A tryptophan on a helix, with a second tryptophan right beside it, was the most distinctive residue of this site. The target was a DUF6933 domain-containing protein from Gammaproteobacteria, possibly just one domain of it, and the binder was a nanobody.

Target sequence: MTGPQKGHSRKPMIRLHCTKKLLAKLPLHASGSLKPKRPLPHAANDESESPLSGWHANLLTIQRRNCVLFVHDRTRFPLLATCLTKPDFAELDWWFQDALMNTLLKSGANEAQMGAAESALAELVCDSECDRSVQATMNRMGQDLEHLIWYDRLSISDLAPYRTGAWLADRPCTVKGVKGAIWPKREMLALLDTVKR

Starting nanobody: QVQLVESGGGSVQAGGSLRLSCAASGYTFLDYNFAWFRQAPGKGDERVAVIYTIGGPTNYADSVKGRFTISQDNAKNTVYLQMNSLKPEDTALYYCASVSIDAFSPRYDNWGQGTQVTVSS

A model of the two together, with the target as the first chain:
Amino acid sequence: MTGPQKGHSRKPMIRLHCTKKLLAKLPLHASGSLKPKRPLPHAANDESESPLSGWHANLLTIQRRNCVLFVHDRTRFPLLATCLTKPDFAELDWWFQDALMNTLLKSGANEAQMGAAESALAELVCDSECDRSVQATMNRMGQDLEHLIWYDRLSISDLAPYRTGAWLADRPCTVKGVKGAIWPKREMLALLDTVKR
Amino acid sequence: QVQLVESGGGSVQAGGSLRLSCAASGYTFLDYNFAWFRQAPGKGDERVAVIYTIGGPTNYADSVKGRFTISQDNAKNTVYLQMNSLKPEDTALYYCASVSIDAFSPRYDNWGQGTQVTVSS
């Protein structure tokens, strides 16, 4: 790669490690990219990972409704998308982007941090790989969500996904191999402070 | 009472430009995301562009990146979509939408009635 590619910058990607249940819902190309709803004139011809890359995602069925919980690998920052339909799964990248941006807003991200997240947005590339430490965090957060809904007698359709994601992010997590607890909100906001626009 | 009213649609030749406006009355702009959607004949809705805060981050459908720009003007309570290098496949009913950042669902809650854009070859 020599300097700027003749009028084009490299197109980074965001790796999404999906559970088998979630993969079964996703319309994917063999590469792991979501099939676009519209023909697109440009595709990345050299892929590098976004500074925000590395997420795990699981399908949760809550009160007969399909939801997706995303957890960022490095920071354990969670995102929640609730009550997804079949067309919504075909557009999971847009729901991921909305969940990311709005959960950051609810978490108190400043303009610079929001701009860093915007610059790091990229095409989702899905696979079935699993990091057991992230999976454990994701499973625990899923349990916490289900307990909240049960305890407060909530309907899933009345749950505020951005505020709920921010609530999950503002709770301490124990991570295997890490001394002490981390707070996913603090970790994500700190990561965004390091991301260049 | 919040309300969204679009304007600026019309007919234009391919390669031309249009600027759509969405007058947003009753809004406190810091509390909402705004988006432009379009619905082409025989197709479902497509989110075209979103703006997350006043003067804040944006995102675009790949099909319009580099050609369309979403923006907002707090003094006029208006959201804009500048559309350049228009193509026949951009022909659609364009409508703006908003969602409170405290919404119960990630779905957009308030919608305008739309403005028609027709791009002839």

Every structure and effect on binding here was a model's prediction, presumably a sensible guess but never a measurement. Residues are numbered sequentially along each chain, not by an antibody scheme.

## Trial 1: Y52W and F104H

Y52W in CDR2 and F104H in CDR3 together came out ahead of the starting nanobody in the prediction, and became the running best. The start could not be placed reliably on the target, so it offered no contacts to compare. Now the binder's W52 lay against target M101 and L121, a natural setting for a broad nonpolar ring. Its H104 rested on target D158 and A160 and hydrogen-bonded to the backbone of D158 and L159, which a phenylalanine side chain cannot do. Either change, or both, could have brought the gain.

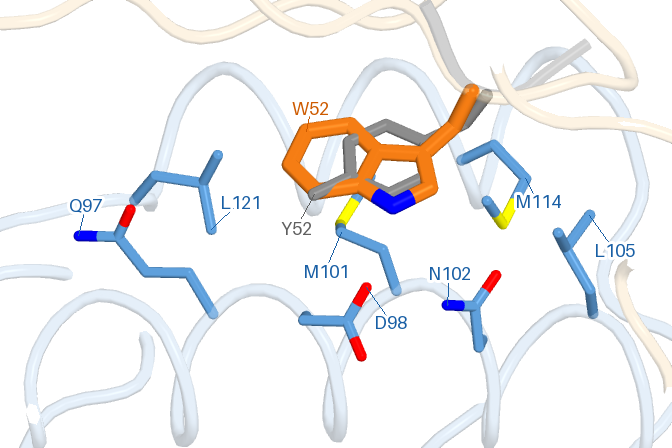
Y52W, with the old side chain gray, the new one orange, and target residues including M101, N102 and L121 blue. Throughout, dashed lines are the polar contacts of just the one model drawn; the discussion ignores those that don't recur across predictions.

## Trial 2: P106A

The calculation favored P106A in CDR3, and the change was kept. Proline had sat against target W95 and D98, whereas alanine touched W95 and Y162. Elsewhere, binder I54 lost contact with target E111. Removing the proline ring may have let the loop settle differently, but the contacts gave no clear reason for the gain.

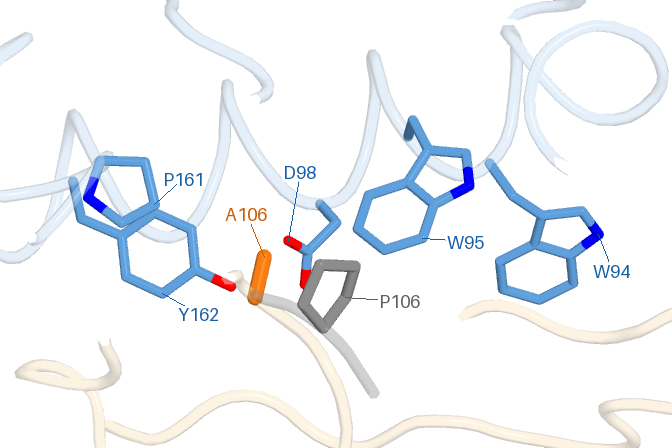
P106A beside target W94, W95, D98 and Y162.

## Trial 3: G55F

G55F, in CDR2, came out far ahead in the prediction and was carried forward. Glycine had only grazed target E111, while phenylalanine nestled among L105, N110, E111 and M114. The ring probably covered nonpolar surface on the leucine and methionine that glycine had left open. That apparently outweighed the loss of contacts between binder T53 and target L105, and between binder A106 and target Y162.

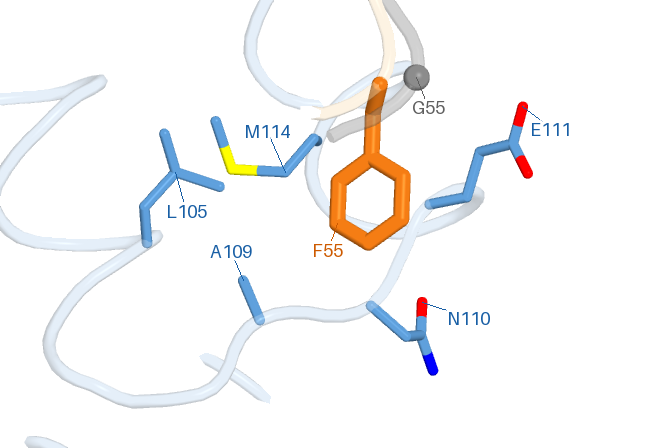
G55F among target L105, N110, E111 and M114.

## Trial 4: T58K

With T58K in CDR2, the prediction stayed about level, and threonine was retained. T58 had hydrogen-bonded to target E118 through both backbone and side chain; lysine kept only the backbone bond. A positive charge near a glutamate can look attractive, but no salt bridge appeared.

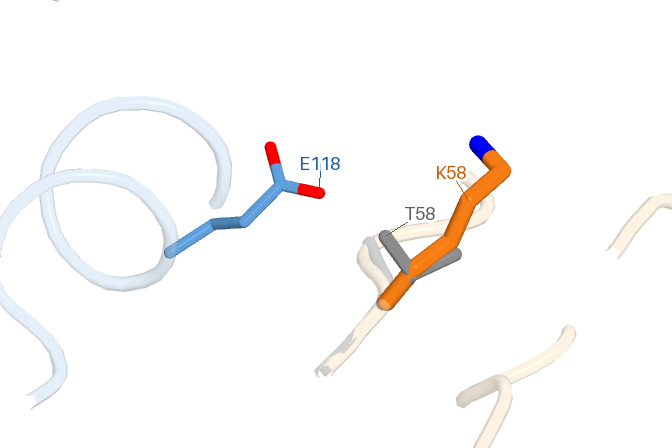
T58K next to target E118.

## Trial 5: D102W and A103T

The CDR3 pair D102W and A103T was disfavored by the calculation and dropped. Binder D102 had formed salt bridges with target K106 and R163, and tryptophan lay against the same residues without answering their charge. Binder position 103 only brushed the target around P161, before and after. The lost salt bridges were the likelier cause, though neither change was tried alone.

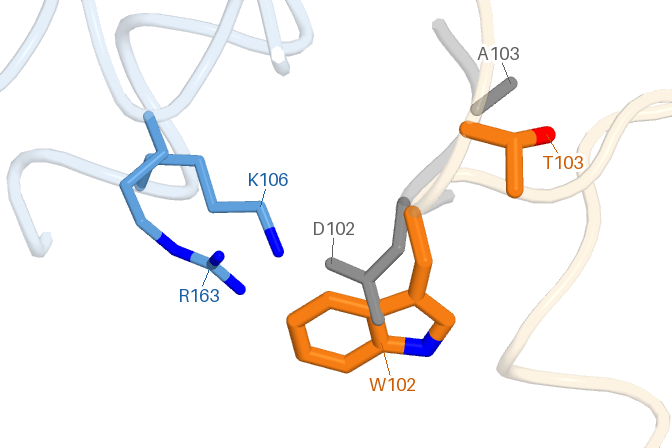
D102W and A103T with target K106 and R163.

## Trial 6: F55H and S105R

Combining F55H in CDR2 with S105R in CDR3 put the design far behind the running best in the prediction. Binder F55 had covered the target patch around L105 and M114, and S105 had rested on target W95. The variant had no dependable placement, so its contacts could not be read. A more polar ring and a much longer, charged side chain were both plausible causes, and neither was kept.

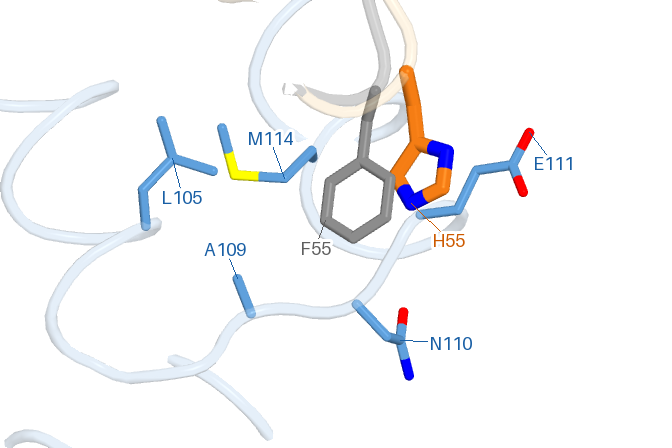
F55H with target L105, N110, E111 and M114.

## Trial 7: N59I

N59I, in CDR2, came out behind in the prediction and was set aside. Asparagine had hydrogen-bonded to target Q97 and touched L121. Isoleucine touched W94, Q97 and L121, but its side chain could not make that bond. The binder's W52 also traded target L121 for L105 and N102, hydrogen-bonding to the latter. The added contacts apparently did not repay the lost ones.

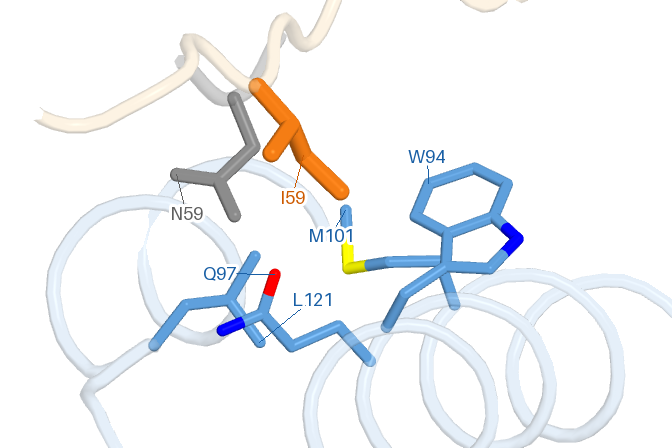
N59I near target W94, Q97, M101 and L121.

## Trial 8: F55H

On its own, F55H was strongly disfavored by the calculation, so phenylalanine stayed. Where F55 had engaged target L105, N110, E111 and M114, histidine merely skimmed E111. A new contact between binder I101 and target K106 did not compensate. Since glycine had also done much worse than phenylalanine, this patch seemed to need both bulk and nonpolar character. F55H could therefore have accounted for the setback in trial 6, leaving the effect of S105R unknown.

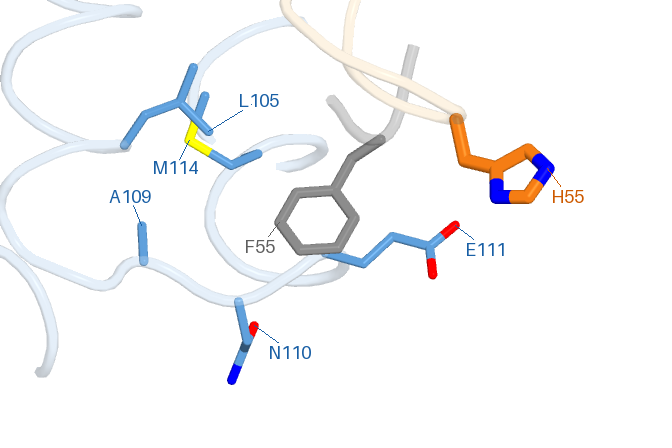
F55H beside target L105, A109, N110, E111 and M114.

## Trial 9: N59L

The calculation disfavored N59L, and asparagine remained. Leucine lay against target W94 and Q97, giving up the hydrogen bond to Q97 and the contact with L121. Binder W52 again left target L121 and gained a hydrogen bond to N102. Two differently shaped nonpolar residues had now fallen short, which suggested that the polar amide mattered here.

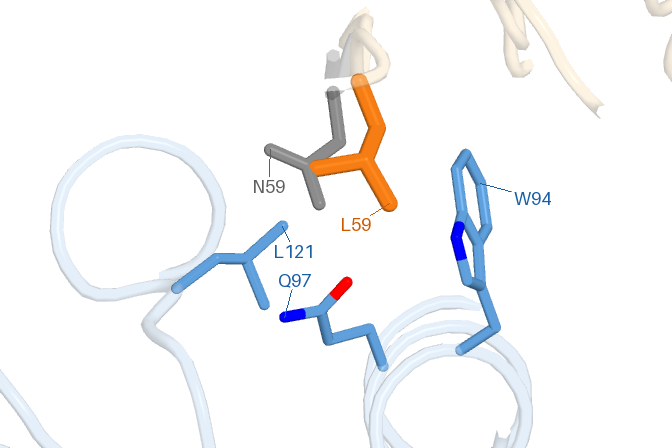
N59L with target W94, Q97 and L121.

## Trial 10: I101V

I101V in CDR3 came out about even with the running best and was not adopted. Both side chains made only glancing contact with target K106 and Y162, so trimming one carbon probably took little from the interface.

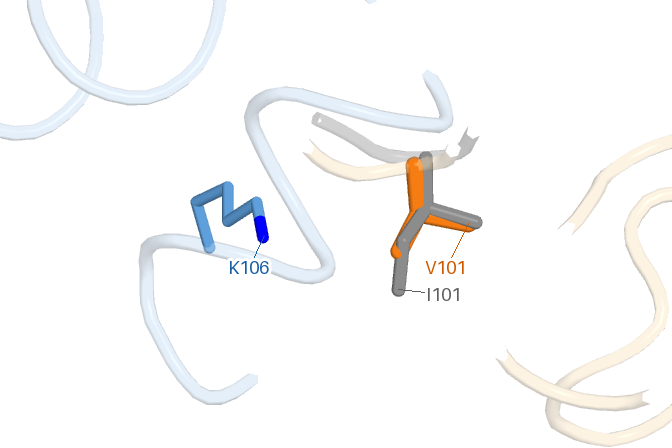
I101V near target K106.

## Trial 11: I101T

I101T left the prediction essentially unchanged, and isoleucine was retained. In place of the faint contacts with target K106 and Y162 came a backbone hydrogen bond to K106, with no evident benefit. Isoleucine, valine and threonine all fared alike, as might be expected at the edge of an interface.

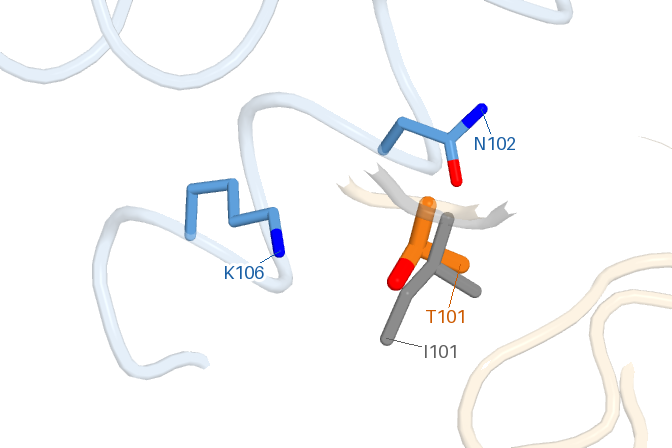
I101T beside target N102 and K106.

## Trial 12: N33Y

N33Y, in CDR1, fell far behind in the prediction and was discarded. Asparagine had hydrogen-bonded to target N102; with tyrosine, the nanobody could no longer be positioned with confidence. The large ring may have crowded a spot suited to a short polar side chain, but there were no reliable new contacts to confirm this.

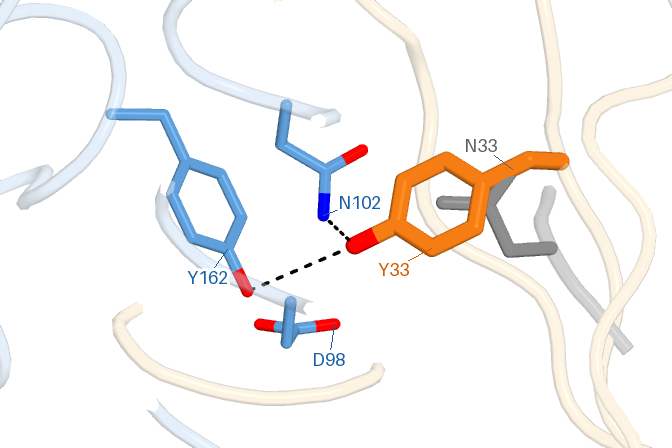
N33Y with target D98, N102 and Y162.

## Trial 13: N59L and H104D

Together, N59L in CDR2 and H104D in CDR3 were heavily disfavored by the calculation, and neither was kept. Leucine again lacked the hydrogen bond to target Q97, although it touched W94, Q97 and D98. Binder H104 had hydrogen-bonded to target T82 and the backbone of D158. Aspartate instead formed salt bridges with target K106 and R163, touched A160, and made a backbone-to-backbone bond with Y162.

Other contacts shifted too. Binder D102 lost its salt bridge to target K106, and binder N33 lost its bond to target N102. Binder W52 moved from target L121 to N102, while binder R47 gained contact with target W95. Because N59L alone had cost less, H104D probably added to the damage, perhaps by competing for the partners of D102.

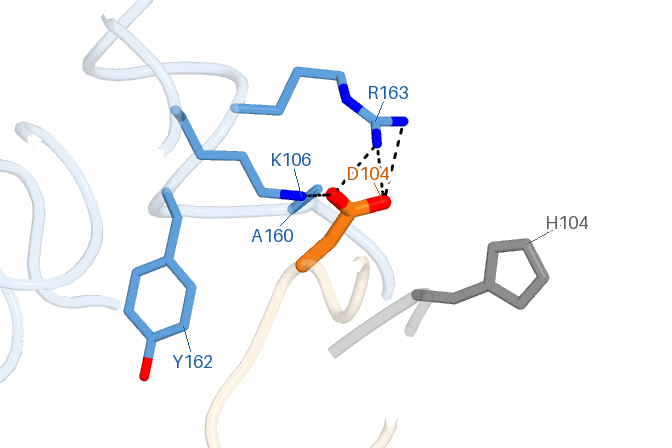
H104D with target K106, A160, Y162 and R163, the old binder laid onto the new pose.

## Trial 14: S105G

S105G in CDR3 came out far behind in the prediction, so serine stayed. S105 had leaned on target W95, and the glycine variant yielded no trustworthy arrangement of the complex. Glycine removes the side chain and frees the backbone, so either lost contact or a looser loop could have been responsible.

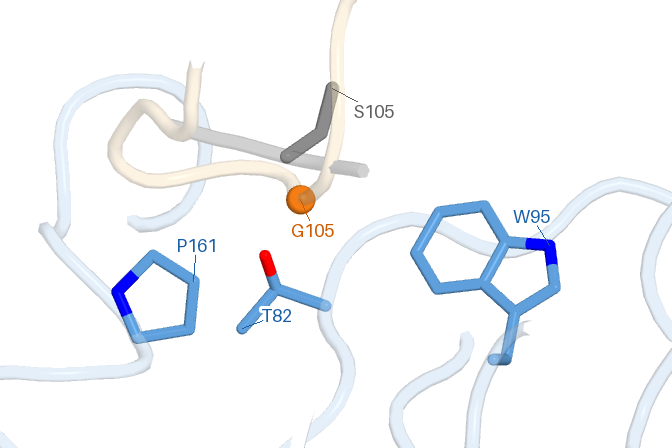
S105G with target T82, W95 and P161, the variant laid onto the earlier design's pose.

## Trial 15: F55K and P57V

F55K and P57V, both in CDR2, were strongly disfavored by the calculation and dropped. Binder F55 had covered the target's L105 and M114 patch, and P57 had sat against target M101 and E118. The variant's placement was too uncertain to interpret. Charged lysine would be expected to suit that nonpolar patch poorly, but losing the rigid proline might also have contributed.

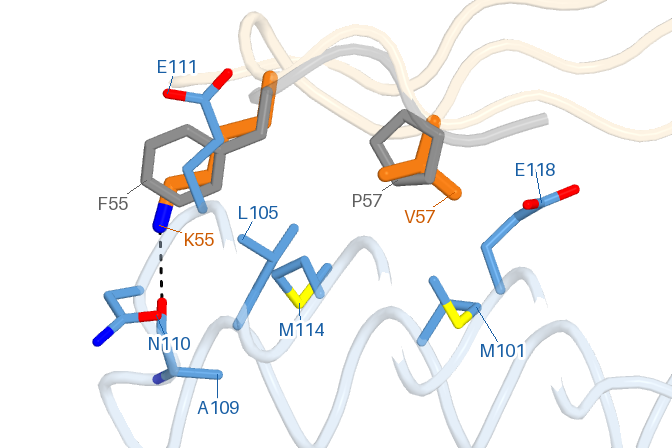
F55K and P57V among target M101, L105, E111, M114 and E118.

## Trial 16: A106P

A106P, restoring the original CDR3 proline, came out ahead in the prediction and became the running best. Alanine had by now been touching target W95 and D98; proline kept both and added W94. Binder W52 also reached target W94, and binder H104 gained a hydrogen bond to the backbone of target S157 and contact with P161.

This reversed the preference of trial 2, and G55F was the only change kept in between. Proline's value may have depended on how F55 seated the nanobody, although variability in the prediction could not be excluded.

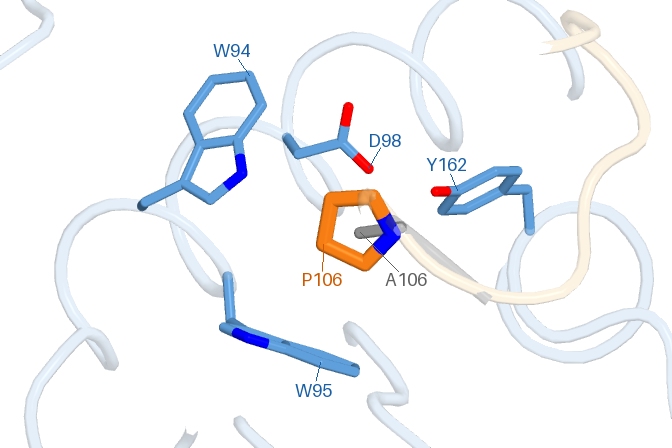
A106P beside target W94, W95, D98 and Y162.

## The final design and the target's preferences

The best design overall carried Y52W, G55F and F104H. It came out far ahead of the start in the prediction, with a confidently modelled interface.

Final nanobody: QVQLVESGGGSVQAGGSLRLSCAASGYTFLDYNFAWFRQAPGKGDERVAVIWTIFGPTNYADSVKGRFTISQDNAKNTVYLQMNSLKPEDTALYYCASVSIDAHSPRYDNWGQGTQVTVSS

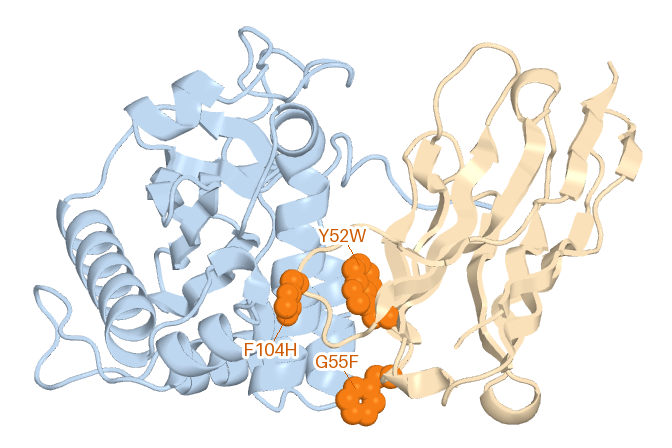
The whole final complex, with the target pale blue, the binder pale orange, and the side chains changed by Y52W, G55F and F104H as orange spheres.

The predictions favored large nonpolar rings in CDR2 against the target's helices. The clearest case was binder F55 on target L105 and M114. Binder W52 covered target W94, M101 and L121, although it arrived together with H104 and its own share was never isolated. The target's tryptophans were further enclosed by binder R47, V50, P106 and Y108 at W94, and by binder S105, P106 and R107 at W95. Serine was strongly preferred to glycine at binder position 105, and proline was preferred to alanine at 106 once F55 was present.

Around this core, the calculation favored well-matched polar groups: binder N33 for target N102, binder N59 for target Q97, and probably binder D102 for target K106 and R163 and binder H104 for the target backbone near D158. Salt bridges from binder R47, D62 and R107 to target E91, K11 and D88, respectively, were also modelled, but no trial changed those positions. Binder positions 58 and 101 tolerated the changes tried without gaining from them.

On the binder, the predictions argued against a tiny or polar residue at 55, a bulky ring at 33, aliphatic replacements at 59 and glycine at 105. Less directly, they also disfavored removing the negative charge at 102 or adding one at 104.